Target, Immunity protein 8: MKANLKALWSDHFLLEEFAPPENDNFSLWIELSIGVHDEEGADYFRVQICTPEWLCKHQWVPELMRHTLLVRKYDLDEIQKTIIDYIDQCEGDDWMEIAQKLSRVFAWEYEDYQA

Starting nanobody (numbered sequentially along the chain): QVQLVESGGGSVQAGGSLRLSCAASGRTDSINLMAWFRQAPGKERENVAVILLGNDRAYYAESVKGRFTISRDNAKNTVYLQMNSLKPEDTAVYYCAALDKGGRPYVAKENFGYWGQGTQVTVSS

The predicted pose of the binder on its target:
């Protein structure tokens, strides 16, 4: 069973139109819709895209880093390819197994859910 | 909701000292750190100091290390910024800000959900 990226977007602007004033100094959250390949339905995931320069300026407090994609500049094609390449590595017998593999890298909407 | 009220701004000669206060009210149990920012005319708002509300650890911009101290009172509802050895380049509007629990502790202004109205600090040469 394989995963497929269904959608990728930002809640604040069109990703194709994002133009940080400094191409090597930005951070943004990208929303991901990921589900089983060739099936309807998906879960929501998030990932922070940021640059080392942005982190140097803003990461003052020690942080156990999670769910972050480091890039040297804003290049949407490169970002999408990197995300898709990881999703393609997340195979499993069912969705739960796949989603757990995805959640090692992306922030899964059910990661902290408790009944 | 959290409300933040700054006080203690004013005018001082270079080499002098000022102490800013930020009183927090409302749902203060929902925040995990408080910060001071400043904005000089024509410049971007920049981080000055942050304090973690769980353990009172503090972090500073390089430009103010050794001169400024952020601290908390025993009631844990007021944060101070002690500013010593003030320079003309410290002239700015100083803002108190707070970050909700669950947010990442990056000190980018976009991460802070609560802001005070600001207090003017003017340092004359």
């Amino acid at each position: 069973m394989k995963a497929n990226l269904k959608a990728l977007w930002s809640d604040h602007f069109l990703l194709e139109e994002f133009a940080p004033p400094e191409n090597d100094n930005f951070s943004l959250w990208i929303e991901l819709s990921i589900g089983v390949h060739d099936e309807e339905g998906a879960d929501y995931f998030r990932v922070q895209i940021c640059t080392p320069e942005w982190l140097c300026k803003h990461q003052w407090v020690p942080e156990l880093m999670r769910h972050t994609l480091l890039v040297r500049k804003y290049d949407l094609d490169e970002i999408q390819k990197t995300i898709i390449d990881y999703i393609d590595q997340c195979e499993g017998d069912d969705w739960m197994e796949i989603a757990q593999k995805l959640s090692r890298v992306f922030a899964w909407e059910y990661e902290d859910y408790q009944a | 909701q959290v409300q933040l009220v700054e006080s203690g701004g004013g005018s001082v000669q270079a080499g002098g000292s000022l102490r800013l206060s930020c009183a927090a009210s409302g749902r203060t149990d929902s925040i995990n750190l408080m910060a001071w920012f400043r904005q000089a005319p024509g410049k971007e708002r920049e981080n000055v100091a942050v304090i973690l509300l769980g353990n009172d650890r503090a972090y500073y911009a390089e430009s103010v290390k050794g001169r400024f101290t952020i601290s908390r009172d025993n009631a844990k509802n007021t944060v101070y910024l002690q500013m010593n050895s003030l320079k003309p380049e410290d002239t700015a509007v100083y803002y108190c800000a707070a970050l909700d629990k669950g947010g990442r502790p990056y000190v980018a202004k976009e991460n802070f959900g609560y802001w005070g109205q600001g207090t003017q600090v003017t340092v004359s040469s």

All the structures and outcomes here are computed predictions, with no binding measurements behind them.

Step 1 is V107→Y in the binder's CDR3. Against the target, this variant is predicted to perform far worse than the starting design. V107 rests against target H58 and W60 and shares a backbone-to-backbone hydrogen bond with H58. With tyrosine there, no reliable binding pose emerges. The large ring probably cannot fit where the two backbones come so close, and valine stays.

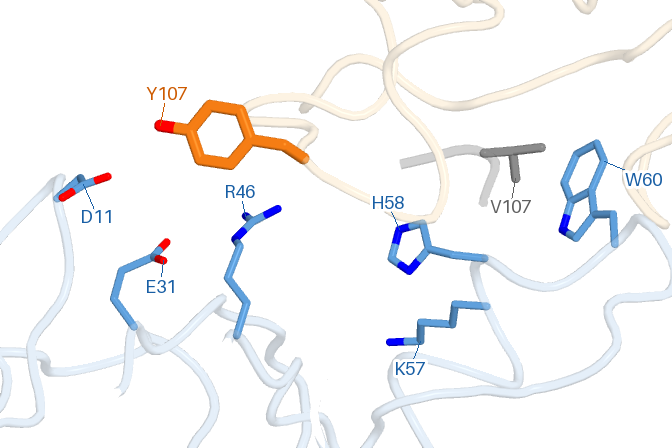
V107→Y laid onto the earlier pose, with the old side chain in gray, the new one in orange, and target residues including K57, H58 and W60 in blue. In every panel, a dashed line is a polar contact in that particular model; the discussion ignores those that don't recur across predictions.

Step 2 makes Y59→N in CDR2, and the modelled complex is likely far looser than the starting one. Binder Y59 lies across target W60, V61 and P62, a largely nonpolar stretch that suits an aromatic ring. The variant cannot be placed with confidence, presumably because a short, polar asparagine covers so little of that surface.

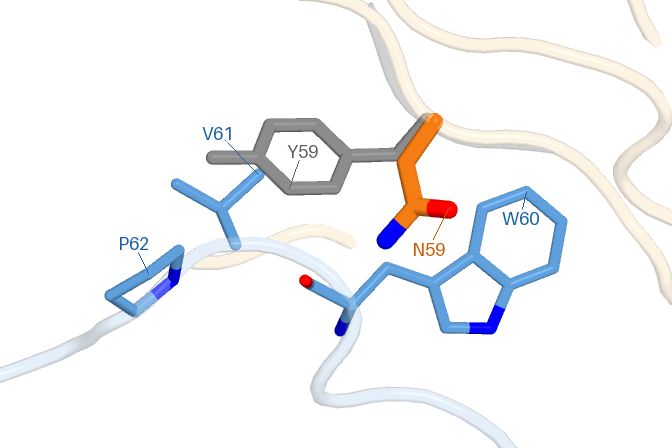
Y59→N overlaid on the earlier pose, beside target W60, V61 and P62.

Step 3 pairs L52→A in CDR2 with A108→S in CDR3. Carrying both, the nanobody is expected to bind far worse than the start. L52 touches target V61, while A108 sits against target W54 and H58. One mutation shortens a side chain and the other adds a hydroxyl beside aromatic rings. There is no dependable model of the result, and the loss cannot be assigned to either alone.

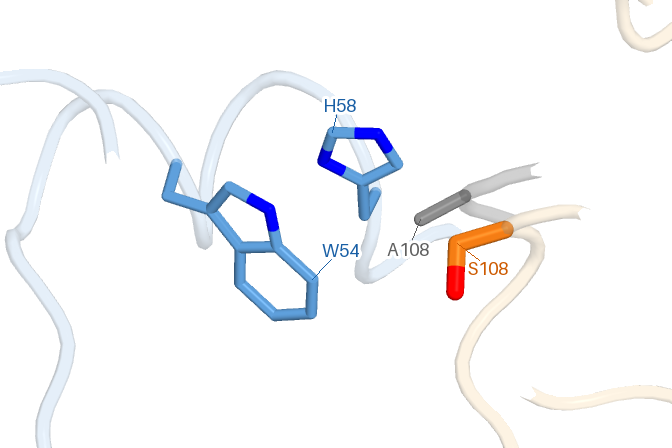
A108→S with target W54 and H58.

Step 4 tries R104→G in CDR3, and the variant's predicted performance falls far below that of the start. R104 leans on target W29 and hydrogen bonds to Q48, T68 and the backbone of R66. Glycine has no side chain to do any of this and also makes the loop more flexible. Either effect could explain why no convincing pose is found.

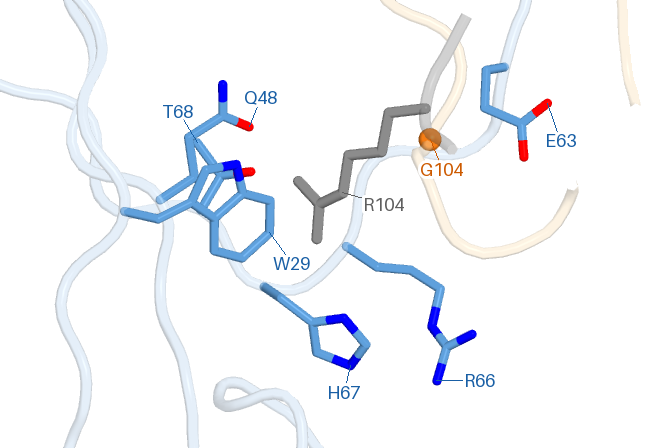
R104→G among target W29, Q48, R66 and T68.

Step 5 combines Y59→G with Y106→H in CDR3. The resulting complex is predicted to be far looser than the starting one. Binder Y106 nestles against target W54, L55, H58 and Q59, where a helix gives way to a loop, and binder Y59 covers the next stretch of that loop. Deleting one ring and making the other smaller and more polar probably costs much of this packing, though the variant's placement is too uncertain to inspect.

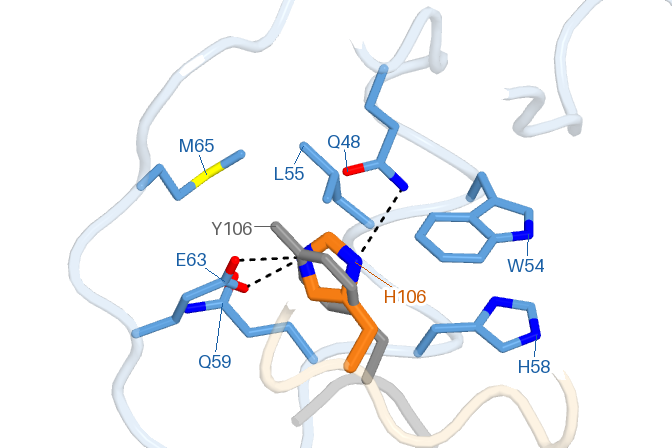
Y106→H near target W54, L55, H58 and Q59.

Step 6 is A108→P. With this mutation, computed binding is far worse than for the start. Alanine's methyl group tucks against target W54 and H58, whereas the proline variant settles into no clear pose. Proline restricts the backbone, so it may distort the loop right next to the hydrogen bond made by binder V107.

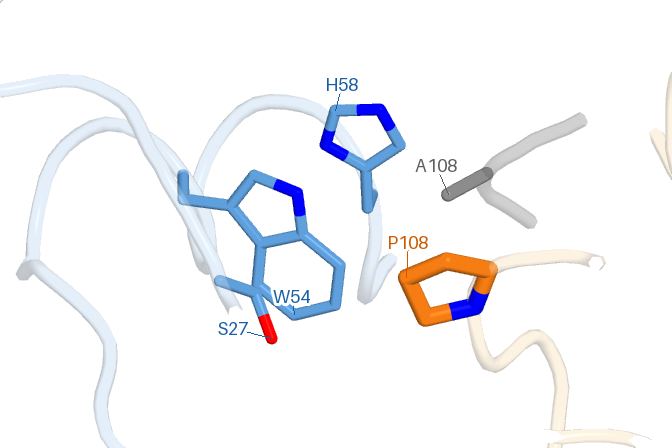
A108→P with target S27, W54 and H58.

Step 7 changes two CDR3 neighbours, R104→P and P105→K. Against the target, this variant is predicted to perform better than the start. P104 keeps the contact with target W29 but gives up arginine's hydrogen bonds. P105 only rested against target V61 and E63, whereas K105 still touches V61 and makes both a backbone hydrogen bond and a salt bridge with E63. Elsewhere, binder Y106 gains a contact with target E63, and binder A108 loses its contact with target W54.

Moving the proline by one position may shape the loop to meet E63 better, but the credit belongs to the pair. Both mutations are carried forward into the best design so far.

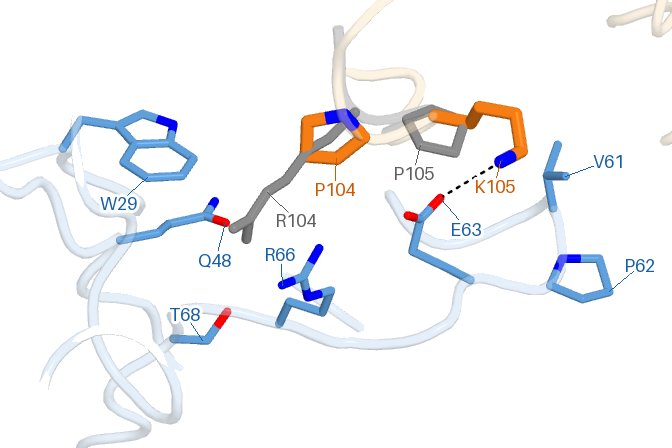
R104→P and P105→K with target residues including W29, V61 and E63.

Step 8 makes P104→Y and K105→I. The modelled complex is likely far looser than with the best design so far. Y104 keeps target W29, reaches E63 and R66, and hydrogen bonds to the R66 backbone. I105 touches target V61 and E63 and retains the backbone hydrogen bond, but the salt bridge goes, as does the contact between binder Y106 and E63. Losing proline's rigidity, lysine's charge or both may outweigh the added contacts.

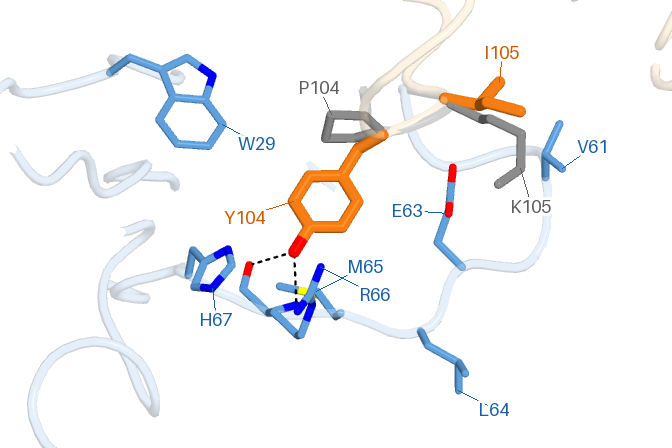
P104→Y and K105→I beside target W29, V61, E63 and R66.

Step 9 brings L33→F in CDR1 together with Y106→W. Carrying these, the nanobody is expected to bind far worse than the best design so far. L33 only grazes target V61, while Y106 is surrounded by target W54, L55, H58, Q59 and E63. Both replacements are bulkier, so crowding is plausible, but there is no trustworthy pose to show where.

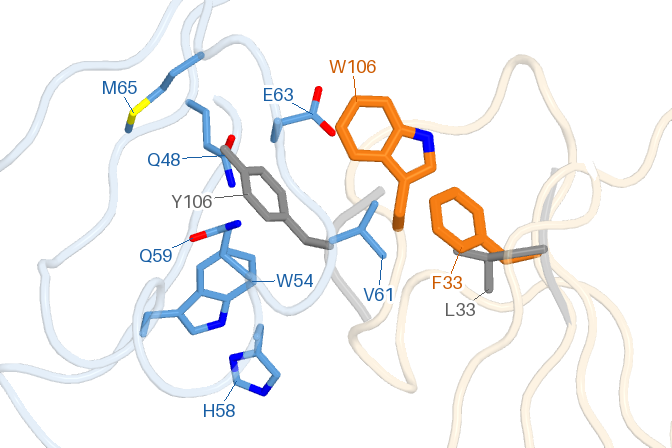
Y106→W and L33→F superimposed on the earlier pose, with target W54, H58, Q59, V61 and E63.

Step 10 is P104→I alone, and the variant is predicted to perform far worse than the best design so far. P104 lies against target W29. Isoleucine is also nonpolar, yet the variant yields no well-defined complex. Hydrophobicity is apparently not enough here, and a side chain that branches next to the backbone may favor an unsuitable loop shape.

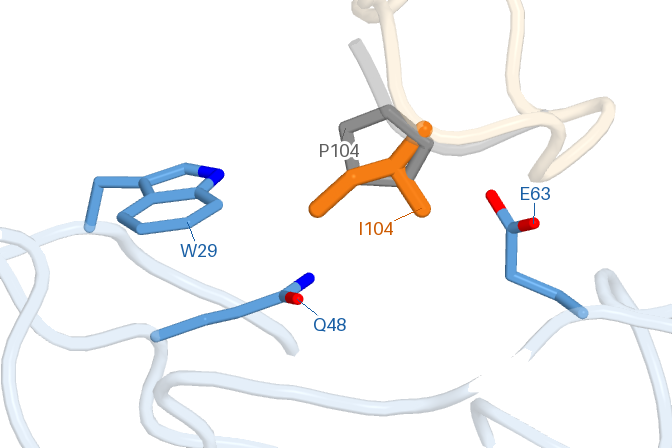
P104→I near target W29, Q48 and E63.

Step 11 combines P104→R with A108→S, giving a complex computed to be looser than with the best design so far. R104 touches target W29 and hydrogen bonds to T68 and the backbones of R66 and H67. S108 meets target H58 as alanine did, but binder Y106 loses its contact with H58. That may reflect a shift in the loop that the new hydrogen bonds do not repay, though this step cannot separate the two mutations.

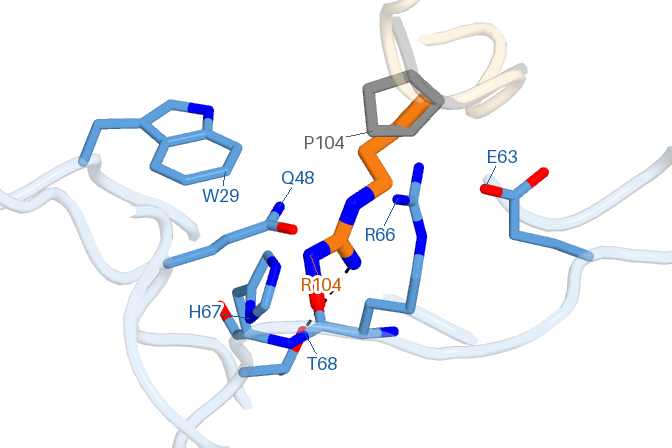
P104→R with target W29, R66, H67 and T68.

Step 12 tries A108→G. With glycine here, the nanobody is predicted to bind far worse than the best design so far. The mutation removes just the methyl group beside target H58, yet the binder can no longer be positioned reliably. Lost packing and a floppier backbone are both reasonable explanations.

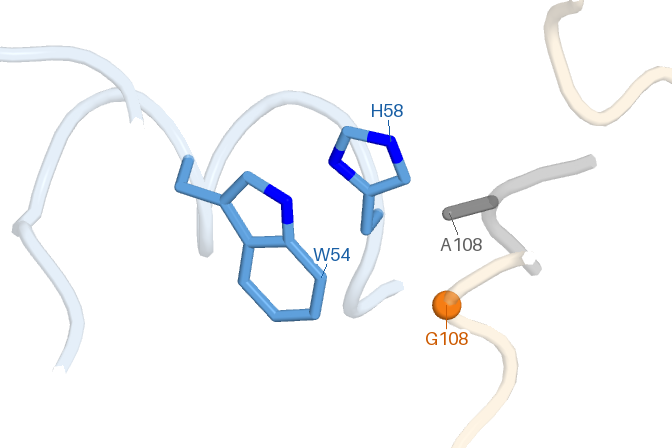
A108→G beside target W54 and H58.

Step 13 pairs V50→I in CDR2 with A108→K. Against the target, the variant's computed performance is far worse than that of the best design so far. V50 touches target W60 and A108 touches target H58, and no credible pose survives enlarging both. A long, charged lysine in alanine's place is the more drastic change, but the extra bulk at 50 could also contribute.

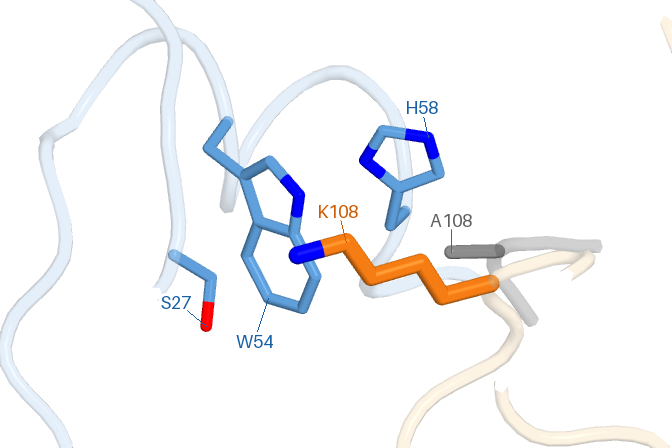
A108→K laid onto the earlier pose, near target S27, W54 and H58.

Step 14 makes Y59→D and V107→I, and the predicted complex is far looser than with the best design so far. Both original residues bear on target W60. Aspartate puts a charge where tyrosine covered nonpolar surface, and isoleucine adds bulk beside the backbone bond to target H58. The new geometry is unresolved, but the outcome agrees with steps 1 and 2, where each position was sensitive on its own.

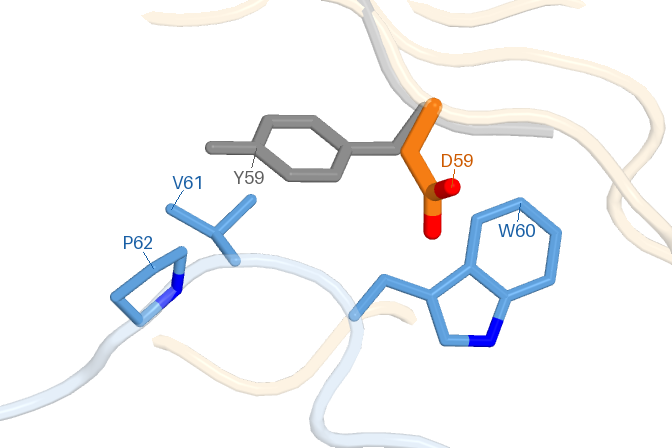
Y59→D overlaid on the earlier pose, with target W60, V61 and P62.

Step 15 combines N55→D in CDR2 with P104→R. Carrying both, the nanobody is expected to bind about like the best design so far, which stays unchanged. Binder position 55 has no consistent contact with the target before or after. R104 keeps target W29 and recovers its hydrogen bonds to Q48, T68 and the R66 backbone. Arginine and proline therefore both look workable beside K105, unless D55 is masking a difference.

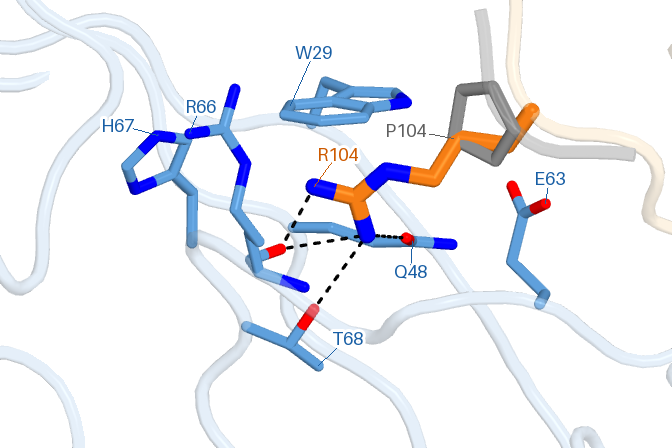
P104→R among target W29, Q48, R66 and T68.

Step 16 is V107→T with A108→S, and the variant is predicted to perform on par with the best design so far. T107 preserves the backbone pairing with target H58 and the contact with W60, trading its packing against H58 for another hydrogen bond to that residue's backbone. S108 still touches H58. Binder Y106 gains a hydrogen bond to target Q48 but loses contact with H58 and E63. Threonine has nearly the shape of valine, which probably helps it fit. Neither mutation is kept.

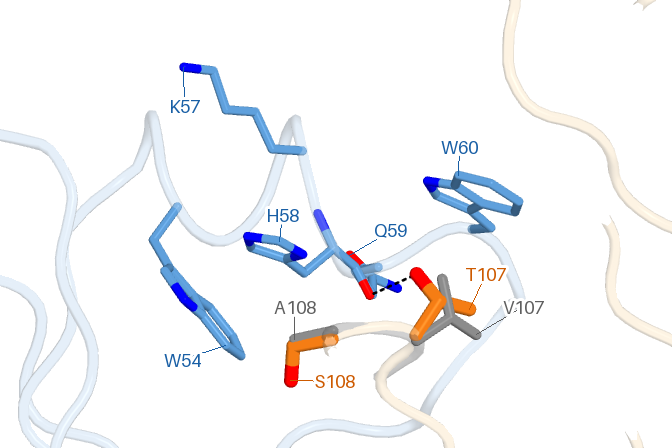
V107→T and A108→S with target W54, H58 and W60.

Step 17 makes L52→E in CDR2. The modelled complex is likely tighter than with the best design so far, and the mutation is carried forward. E52 rests against target V61 just as leucine did. Binder L33 now also settles against V61, while the salt bridge between binder K105 and target E63 disappears. Glutamate's methylene groups can supply some nonpolar packing, but its charge has no evident partner, so the contacts do not fully explain the gain. They do suggest that the salt bridge is dispensable in this setting.

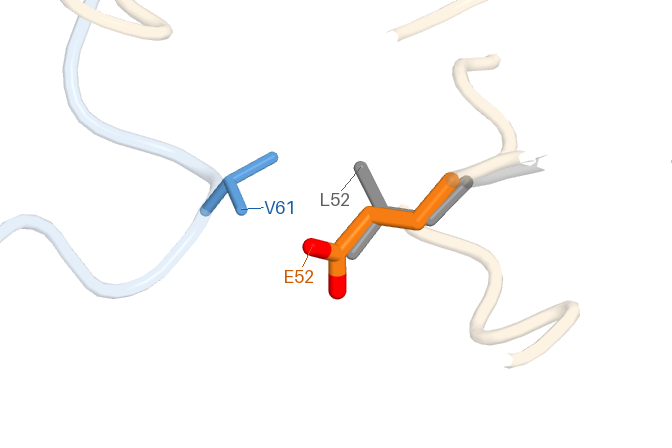
L52→E next to target V61.

Step 18 tries L33→E in CDR1. With it, predicted binding is far worse than for the best design so far, so leucine stays. L33 lies against target V61, and the glutamate variant has no pose that can be trusted. It probably gives up that nonpolar contact, and its negative charge may be repelled by binder E52, which touches the same valine.

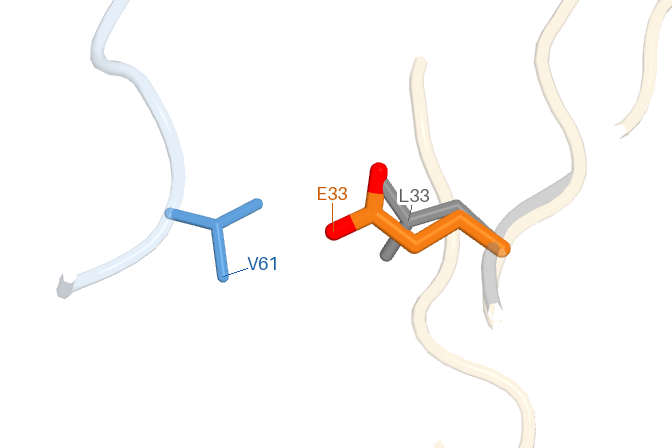
L33→E superimposed on the earlier pose, beside target V61.

The best design overall comes from step 17 and carries L52→E, R104→P and P105→K. It is predicted to bind far better than the start, with moderate confidence in the modelled interface.

Its sequence: QVQLVESGGGSVQAGGSLRLSCAASGRTDSINLMAWFRQAPGKERENVAVIELGNDRAYYAESVKGRFTISRDNAKNTVYLQMNSLKPEDTAVYYCAALDKGGPKYVAKENFGYWGQGTQVTVSS

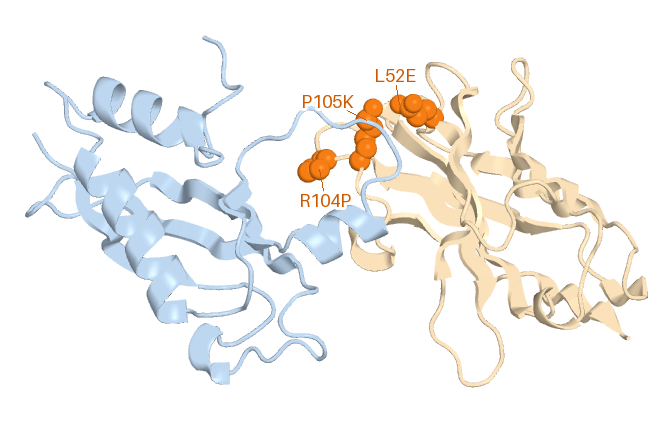
The whole final complex, with the target in pale blue, the binder in pale orange, and the side chains that differ from the start as orange spheres.

For this target, the predictions favor a binder that fits closely over the helix residues W54, L55 and H58 and the loop from Q59 to E63. On the binder side, that means keeping tyrosines at 59 and 106, and a valine-shaped residue at 107 whose backbone pairs with target H58. Alanine is the safest choice at 108, where serine breaks even only alongside T107. Binder N47, V50 and A61 complete the packing around target W60, while binder L33 and E52 meet target V61. At binder 104 and 105, the favored pair is proline and lysine, with a backbone hydrogen bond to target E63, although arginine at 104 also looks acceptable.

The predictions argue against short or charged replacements for binder Y59, a large ring at 107, glycine or proline at 108, glycine or isoleucine at 104, and glutamate at 33. Replacing Y106 and putting lysine at 108 also look risky, though these were only tried alongside other mutations. Preserving side-chain fit and the shape of CDR3 appears to matter more here than collecting extra hydrogen bonds.